# Nanobody design against YhbY

The target was the ribosome assembly RNA-binding protein YhbY from Gemmatimonadota.

Target sequence: MTTSPTTGKERAQLRAEANRLTATVHVGHQGADDSAVRSLDDVLRTQELVKVSLSKNAETNPKELARQLAVSTRSEVVQVIGRTATFYRHNPKLKRKDGVRPRV

Starting nanobody, numbered sequentially rather than by an antibody scheme: QVQLQESGGGLVEAGGSLRLSCLGSGLTSSIDVVGWFRQAPGKEREFVASIILSSGSTNYADSVKGRFTISRDNAKNTVYLQMSSLKPEDTAVYYCAGAEDEEGLVWGQGTQVTVSS

Here is the predicted structure of the unmutated complex.
Amino acid sequence: MTTSPTTGKERAQLRAEANRLTATVHVGHQGADDSAVRSLDDVLRTQELVKVSLSKNAETNPKELARQLAVSTRSEVVQVIGRTATFYRHNPKLKRKDGVRPRV
Amino acid sequence: QVQLQESGGGLVEAGGSLRLSCLGSGLTSSIDVVGWFRQAPGKEREFVASIILSSGSTNYADSVKGRFTISRDNAKNTVYLQMSSLKPEDTAVYYCAGAEDEEGLVWGQGTQVTVSS
């Protein structure tokens, strides 16, 4: 795989950026099903940092659900707070206007 | 340090079956989700299936539902992908990947699956 894991310093910066985000993807009670994975993947193609709301009715706890989504979308979990999770995936085609610096 | 090793790939006729294995050396507690991906030449690596190791919950891409089954044997630190009703379009290098705390994804080296017509 082509992208190295983020460092502790990079993750701290990403968490700071995440605090300003509004969730733009909702994951329903079926958890990380194909629909949820596609929705998150689609947004990650245009935004490197994406906040997701997780249904309180989902069987899987938020931390496990976030990690399953991260694997399925080839992204990293930045933070999980309550029923929200923020994901990062480097996209070398994106510019800084998307709110997160591409990793070099 | 966790390392993943795929095996079980090969040449199989359309309609046939193969079982892929993903062995996680050093898998004790740091990887909790494992996924299978595949990449055909000239295409992006795509999600195939995933499993939560603690609960056994699974997820599949629509393209493989009903034909592929992901499973685990925690005692052997192994995740399997049972592939049935194989089609030429399933031809790809198959990779397993796991999510680690603090490290992102850990990838195996890949195993080639070739489905002939």

All structures and binding effects described here were computed, and none was measured.

## Trial 1: G104P

Binder G104, in CDR3, became proline. The starting design had no reliable placement on the target, so the glycine had no known partners. The modelled interface was essentially unchanged, and the start remained the running best. Proline restricts the backbone, but alone it did not settle the nanobody into a position.

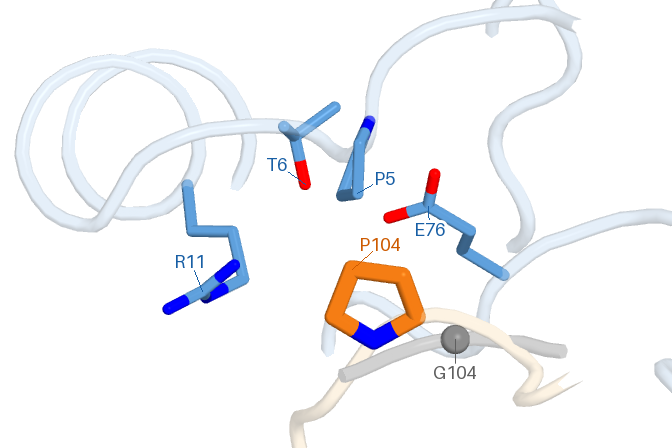
G104P near target P5, T6, R11 and E76, with the old side chain in gray, the new one in orange and target residues in blue. Each close-up shows one of several predicted models, with close polar atoms joined by dashes; the text counts only contacts that most of the models share.

## Trial 2: G104V

The same glycine was replaced with valine. This was predicted to diminish binding and was dropped. The placement was still uncertain, leaving no contacts to explain the result.

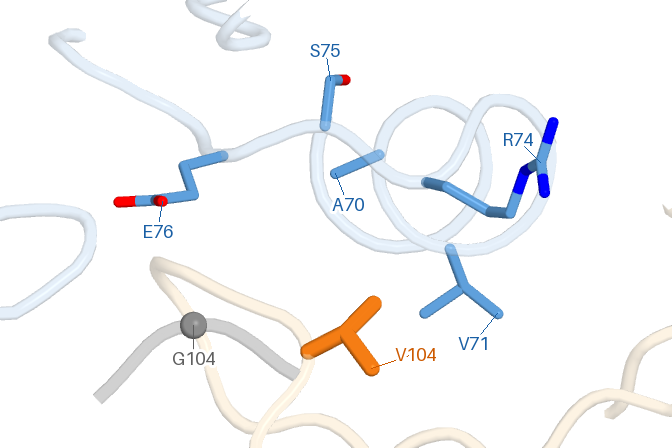
G104V with target V71, R74 and E76.

## Trial 3: E100R/G104P/L105P

Three CDR3 residues, none with established contacts, changed together, reversing a charge and adding adjacent prolines. The modelled interface improved, and this variant became the running best. The nanobody now had a credible position, with P104 against target P5, R100 grazing target R67, and P105 making no consistent contact. Since G104P alone had been neutral, the gain probably needed at least one of the other changes.

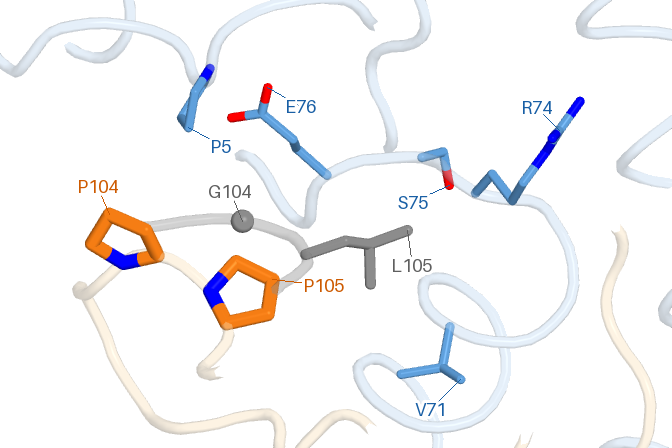
G104P and L105P with target P5, V71 and R74.

## Trial 4: S54E

Binder S54, in CDR2, was hydrogen-bonded to target E64 and was changed to glutamate. The modelled interface deteriorated, so the serine stayed. The variant could no longer be placed reliably, plausibly because a hydrogen-bond donor had given way to a negative charge facing another.

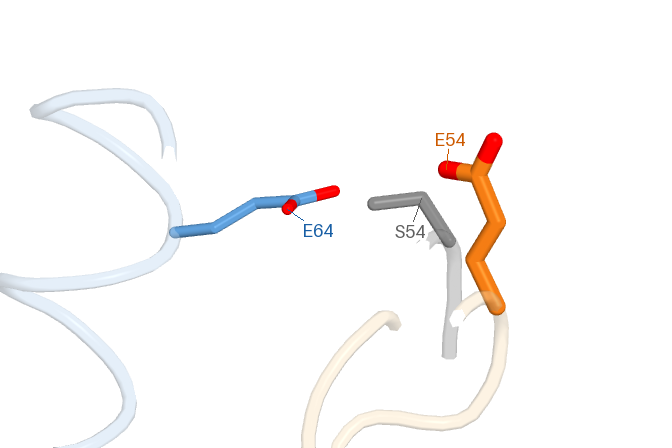
S54E with target E64.

## Trial 5: V33A/E103G

Binder V33, in CDR1, lay against R67, Q68 and V71 on a target helix, while E103 in CDR3 had no regular partner. Shortening both was predicted to boost binding, and the pair was carried forward.

The nanobody shifted. A33 still met target R67 and Q68, and G103 brushed target E76. In the framework, F37 now packed against target S72 and F47 against target V37, while E44 moved its salt bridge from target R74 to target R45. Binder R45 lost a backbone hydrogen bond to target R74, but an unfavorable pairing of binder D32 with target E64 also disappeared. Smaller side chains may have let the framework seat better, though neither change can be credited separately.

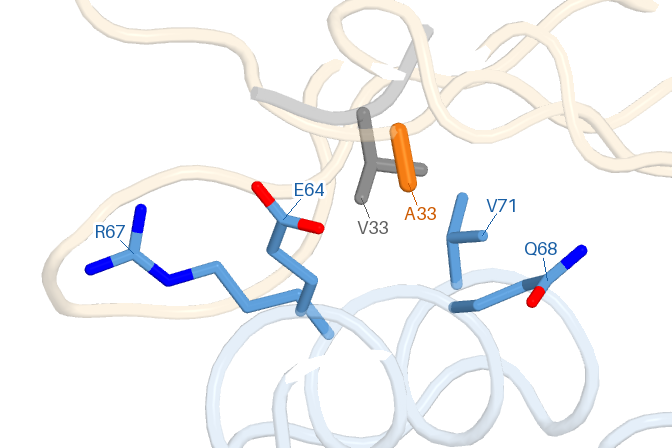
V33A with target R67, Q68 and V71.

## Trial 6: G103K/P104G/P105L

Binder G103 lightly contacted target E76, P104 skimmed target S4, P5 and E76, and P105 rested on target V71 and R74. They became lysine, glycine and leucine. The modelled interface deteriorated, and the changes were discarded.

L105 kept the proline's partners, while K103 and G104 made only marginal contacts. Binder N59 and E102 gained hydrogen bonds, but F47, S50 and D62 lost contacts with target V37, Q68 and D34, respectively. A looser CDR3 or crowding at position 103 could have been responsible.

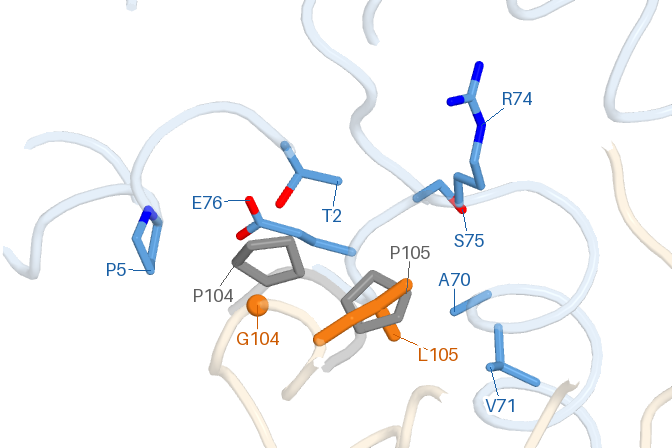
P104G and P105L with target P5, V71, R74 and E76.

## Trial 7: A33T/P104H

Binder A33 sat against target R67 and Q68, and P104 was at the edge of target S4, P5 and E76. Substituting threonine and histidine was predicted to diminish binding sharply, and neither was kept. No dependable placement remained. Added bulk against the helix and loss of the proline's rigidity were both possible causes.

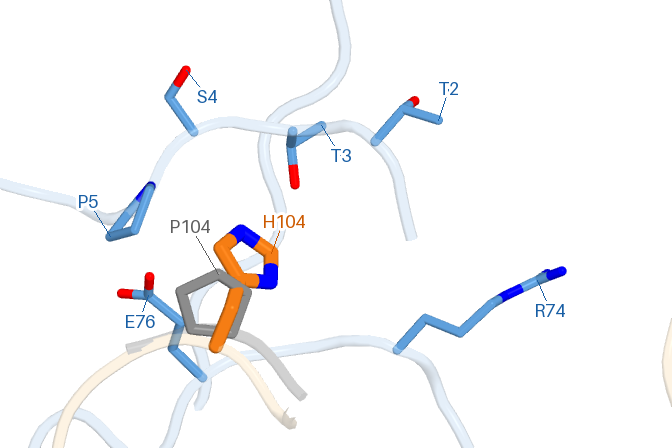
P104H with target S4, P5 and E76.

## Trial 8: D32V/A33L

Binder D32 packed against target R67 and formed a salt bridge with it, next to A33 on R67 and Q68. Both were given hydrophobic, branched side chains. The modelled interface deteriorated severely, leaving the running best in place. The model lost a clear position for the nanobody. Valine cannot pair with arginine's charge, and leucine may have been too large, but these effects were not separated.

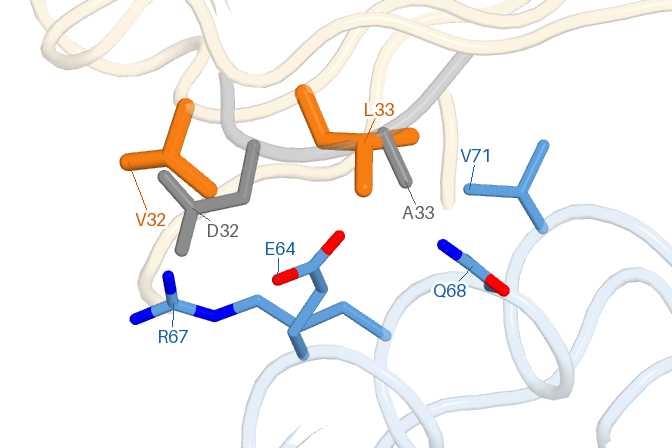
D32V and A33L with target E64, R67 and Q68.

## Trial 9: T58A

Binder T58, in CDR2, had only a glancing contact with target Q68 and was trimmed to alanine. The change was predicted to boost binding and joined the running best. A58 was just as peripheral, but its neighbor S57 gained a backbone hydrogen bond to target Q68. The benefit was probably indirect, through a small adjustment of the CDR2 backbone.

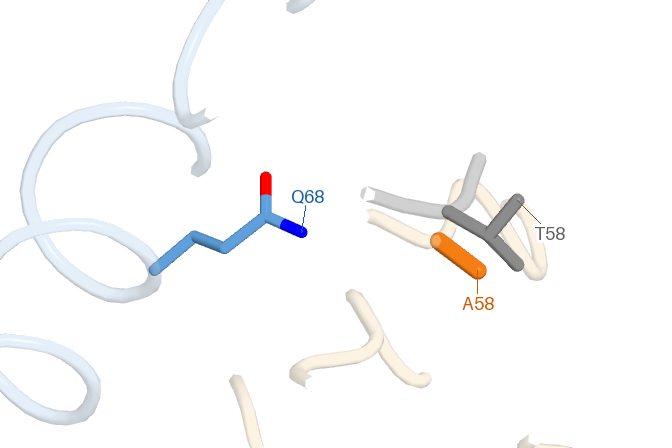
T58A with target Q68.

## Trial 10: S54D

Binder S54, the hydrogen-bond partner of target E64, was changed to aspartate. The modelled interface deteriorated, and serine was retained. D54 sat close to the like charge of E64, and new packing between binder P105 and target S75 did not compensate. Both acidic replacements had now fared worse, suggesting charge repulsion regardless of side-chain length.

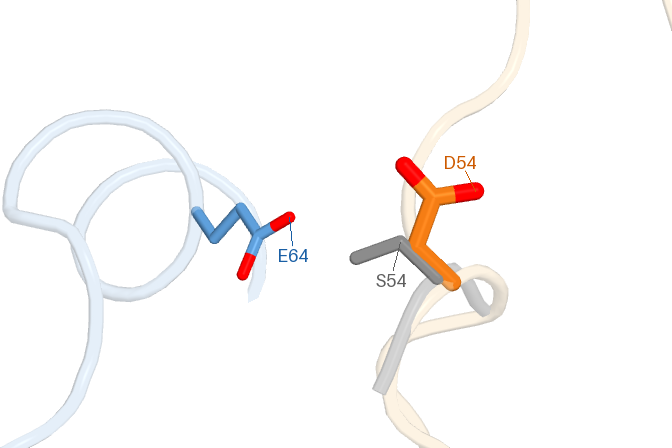
S54D with target E64.

## Trial 11: D101E

Binder D101, in CDR3, formed a salt bridge with target R67 and was lengthened to glutamate. Predicted binding held about level, and the running best kept aspartate. E101 packed against R67 without the salt bridge. That packing, perhaps with some remaining charge attraction, may have offset the loss.

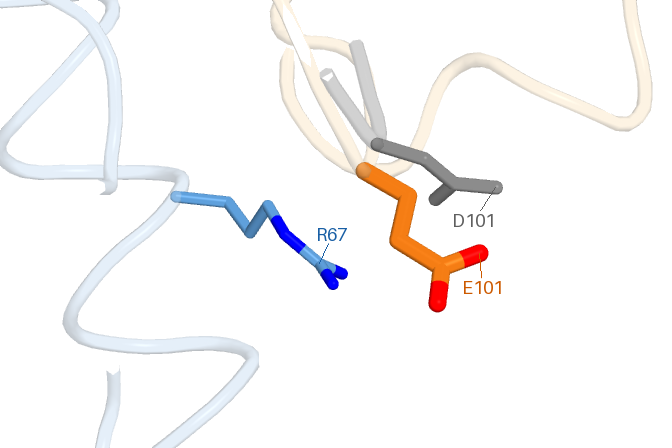
D101E with target R67.

## Trial 12: E102D

Binder E102, also in CDR3, leaned on target R11 and was shortened to aspartate. With this change the modelled interface improved, giving a new running best. D102 made a backbone-to-backbone hydrogen bond with target T6, while binder G103 lost its backbone bond to target E76. The shorter side chain likely let the loop lie better along the target's N-terminal segment.

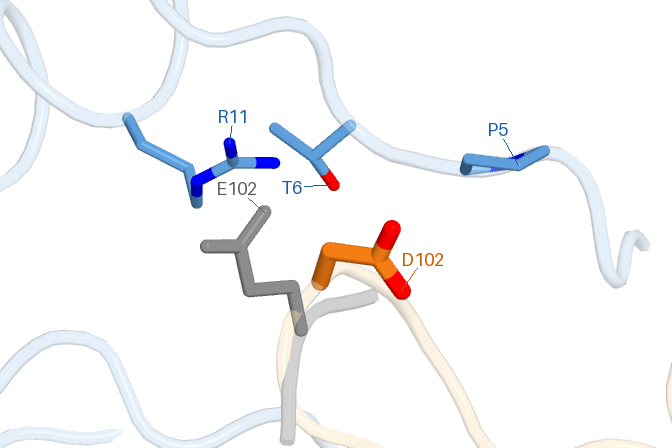
E102D with target P5, T6 and R11.

## Trial 13: G103Y

Binder G103, in light contact with target S4, T6 and E76, became tyrosine. This was predicted to diminish binding greatly and was not adopted.

Y103 did little more than brush target E76. Binder R100 and D102 lost their hydrogen bonds to the backbone of target T3 and T6, and P105 came off target V71. A new salt bridge from D102 to target R11 and packing of A99 on target V71 were not enough. The loop apparently needed glycine's small size or backbone freedom to follow the target's N-terminus.

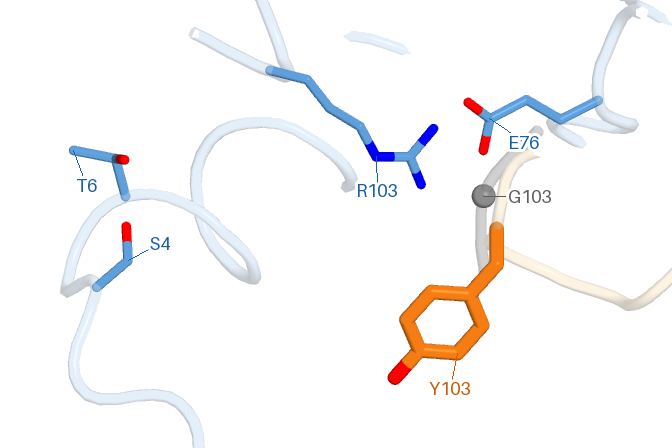
G103Y with target S4, T6, E76 and R103.

## Trial 14: A33G/D102F

Binder A33 packed against target R67 and Q68, and D102 was bonded backbone to backbone with target T6. They were changed to glycine and phenylalanine. The modelled interface deteriorated substantially, and the pair was set aside.

G33 only grazed target V71, and F102 lay on target R11 instead of bonding to T6. CDR2 gained contacts through I52, S55 and S57, but binder S50 lost target Q68 and F37 lost target V71. Losing either the alanine's packing or the backbone bond may have loosened the fit.

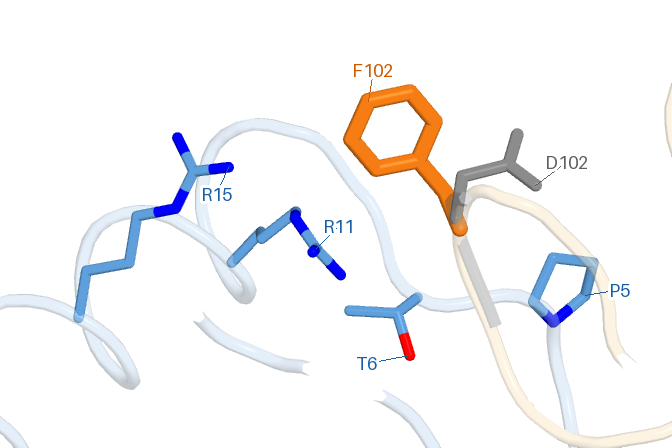
D102F with target T6, R11 and R15.

## Trial 15: A97S/D101T

Binder A97, at the base of CDR3, just reached target V71, and D101 was salt-bridged to target R67. Replacing them with serine and threonine was predicted to diminish binding, so the running best stood.

S97 had no lasting contact, and T101 only skimmed target R11, R67 and V77. Binder D32 and A33 also lost their packing on the helix, although S50 and S57 gained contacts. Removing an acidic partner of R67 may have unsettled this patch, but the serine could have contributed too.

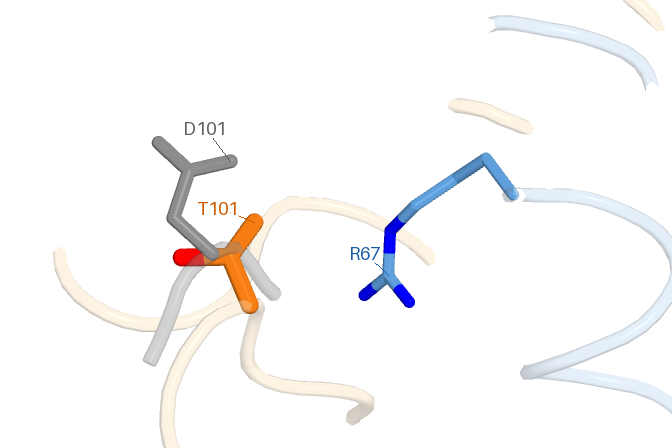
D101T with target R67.

## Trial 16: G35R

Binder G35, at the end of CDR1, lay just within reach of target V71 and became arginine. The modelled interface deteriorated drastically, and glycine stayed. No trustworthy placement emerged. Most likely there was no room for a long, charged side chain where the nanobody lay against the helix.

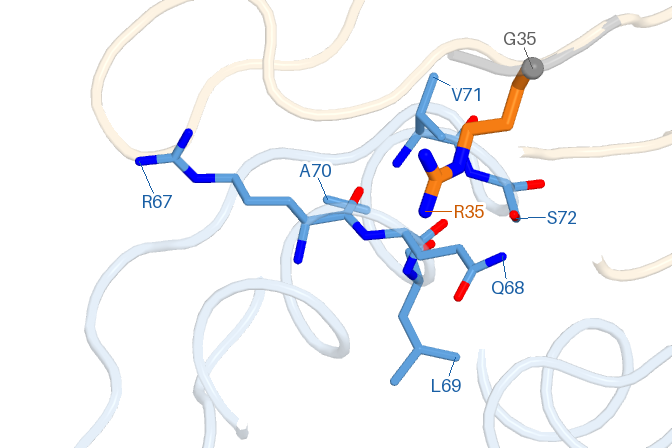
G35R laid onto the earlier design's pose, with target Q68, V71 and S72.

## Trial 17: S30D/A99K

Binder S30, in CDR1, grazed target R67, and A99 in CDR3 packed against it. They became aspartate and lysine. Together they were predicted to diminish binding markedly and were rejected. The nanobody's position became uncertain. A long, positive lysine beside R67 was a plausible cause, although the aspartate was not tested alone.

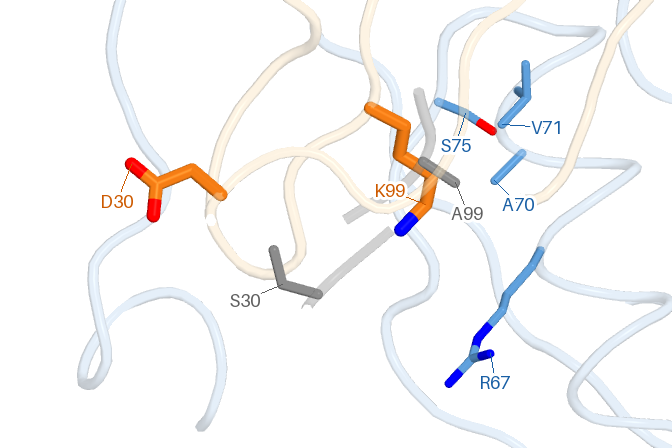
S30D and A99K with target R67, A70 and V71.

## Trial 18: R100E

Binder R100, hydrogen-bonded to the backbone of target T3 and S4, was returned to the starting glutamate. The modelled interface deteriorated, so arginine remained. E100 made only faint contact with target R67, and binder D102 lost its backbone bond to target T6. Arginine can donate hydrogen bonds to backbone carbonyls, which glutamate normally cannot, so it probably helped hold the N-terminal segment against CDR3.

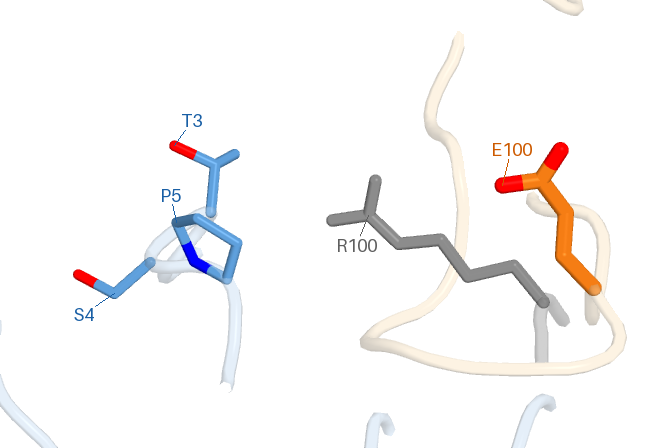
R100E with target T3, S4 and P5.

## Trial 19: A99V/P105W

Binder A99 rested on target R67, and P105 on target V71 and R74. Enlarging them to valine and tryptophan was predicted to diminish binding heavily, and neither was carried forward.

The nanobody moved. W105 kept the proline's partners, while V99 switched to target V71, which binder F47 and S50 now also met. Binder A33 lost target Q68, F37 lost target S72, and E44 lost its salt bridge to target R45. Binder R45 ended up near the like charge of target R74. The extra bulk from one or both changes probably displaced the framework.

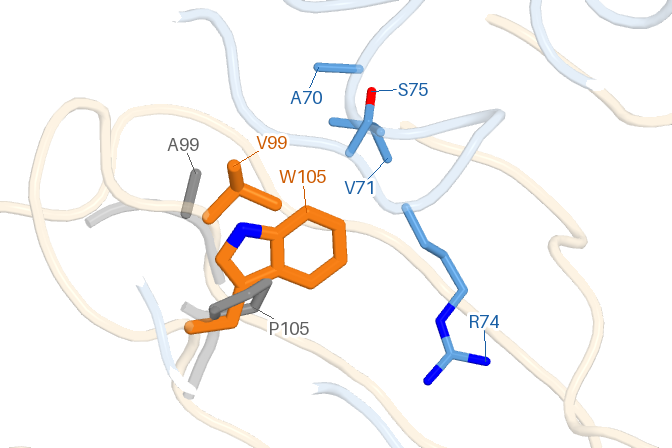
A99V and P105W with target V71 and R74, the old binder laid onto the new pose.

## The best design

The best design came from trial 12 and carried V33A/T58A/E100R/E102D/E103G/G104P/L105P. Its modelled interface was greatly improved over the start and was predicted with confidence.

Sequence: QVQLQESGGGLVEAGGSLRLSCLGSGLTSSIDAVGWFRQAPGKEREFVASIILSSGSANYADSVKGRFTISRDNAKNTVYLQMSSLKPEDTAVYYCAGARDDGPPVWGQGTQVTVSS

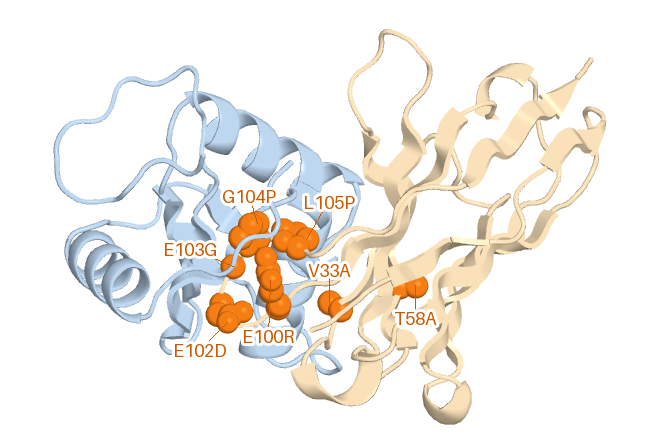
The whole complex, with the target in pale blue, the binder in pale orange and side chains that differ from the start as orange spheres.

## What this target wants

The predictions favored a close fit along the target helix bearing E64, R67, Q68, V71 and S72. Target R67 was met by acidic side chains at binder positions 32 and 101 and by alanines at 33 and 99. Target E64 suited a neutral hydrogen-bond donor at 54. Binder S50 and the S57 backbone bonded to target Q68, with I52 packed alongside and alanine preferred to threonine at 58.

Along the target's N-terminal segment, the models favored arginine at binder position 100, aspartate at 102 and glycine at 103, which supported hydrogen bonds to the target backbone. The best design also had prolines at 104 and 105, against target T2 and V71/R74 respectively, though their individual value was not established. Framework residues F37, F47 and W107 supplied aromatic packing, and E44 paired with target R45. These were never varied.

The predictions argued most directly against acids at binder positions 54 and 100 and against large residues at 35 and 103. Combined changes also counseled against moving away from alanine at 33 or 99 and against removing the acids around target R67.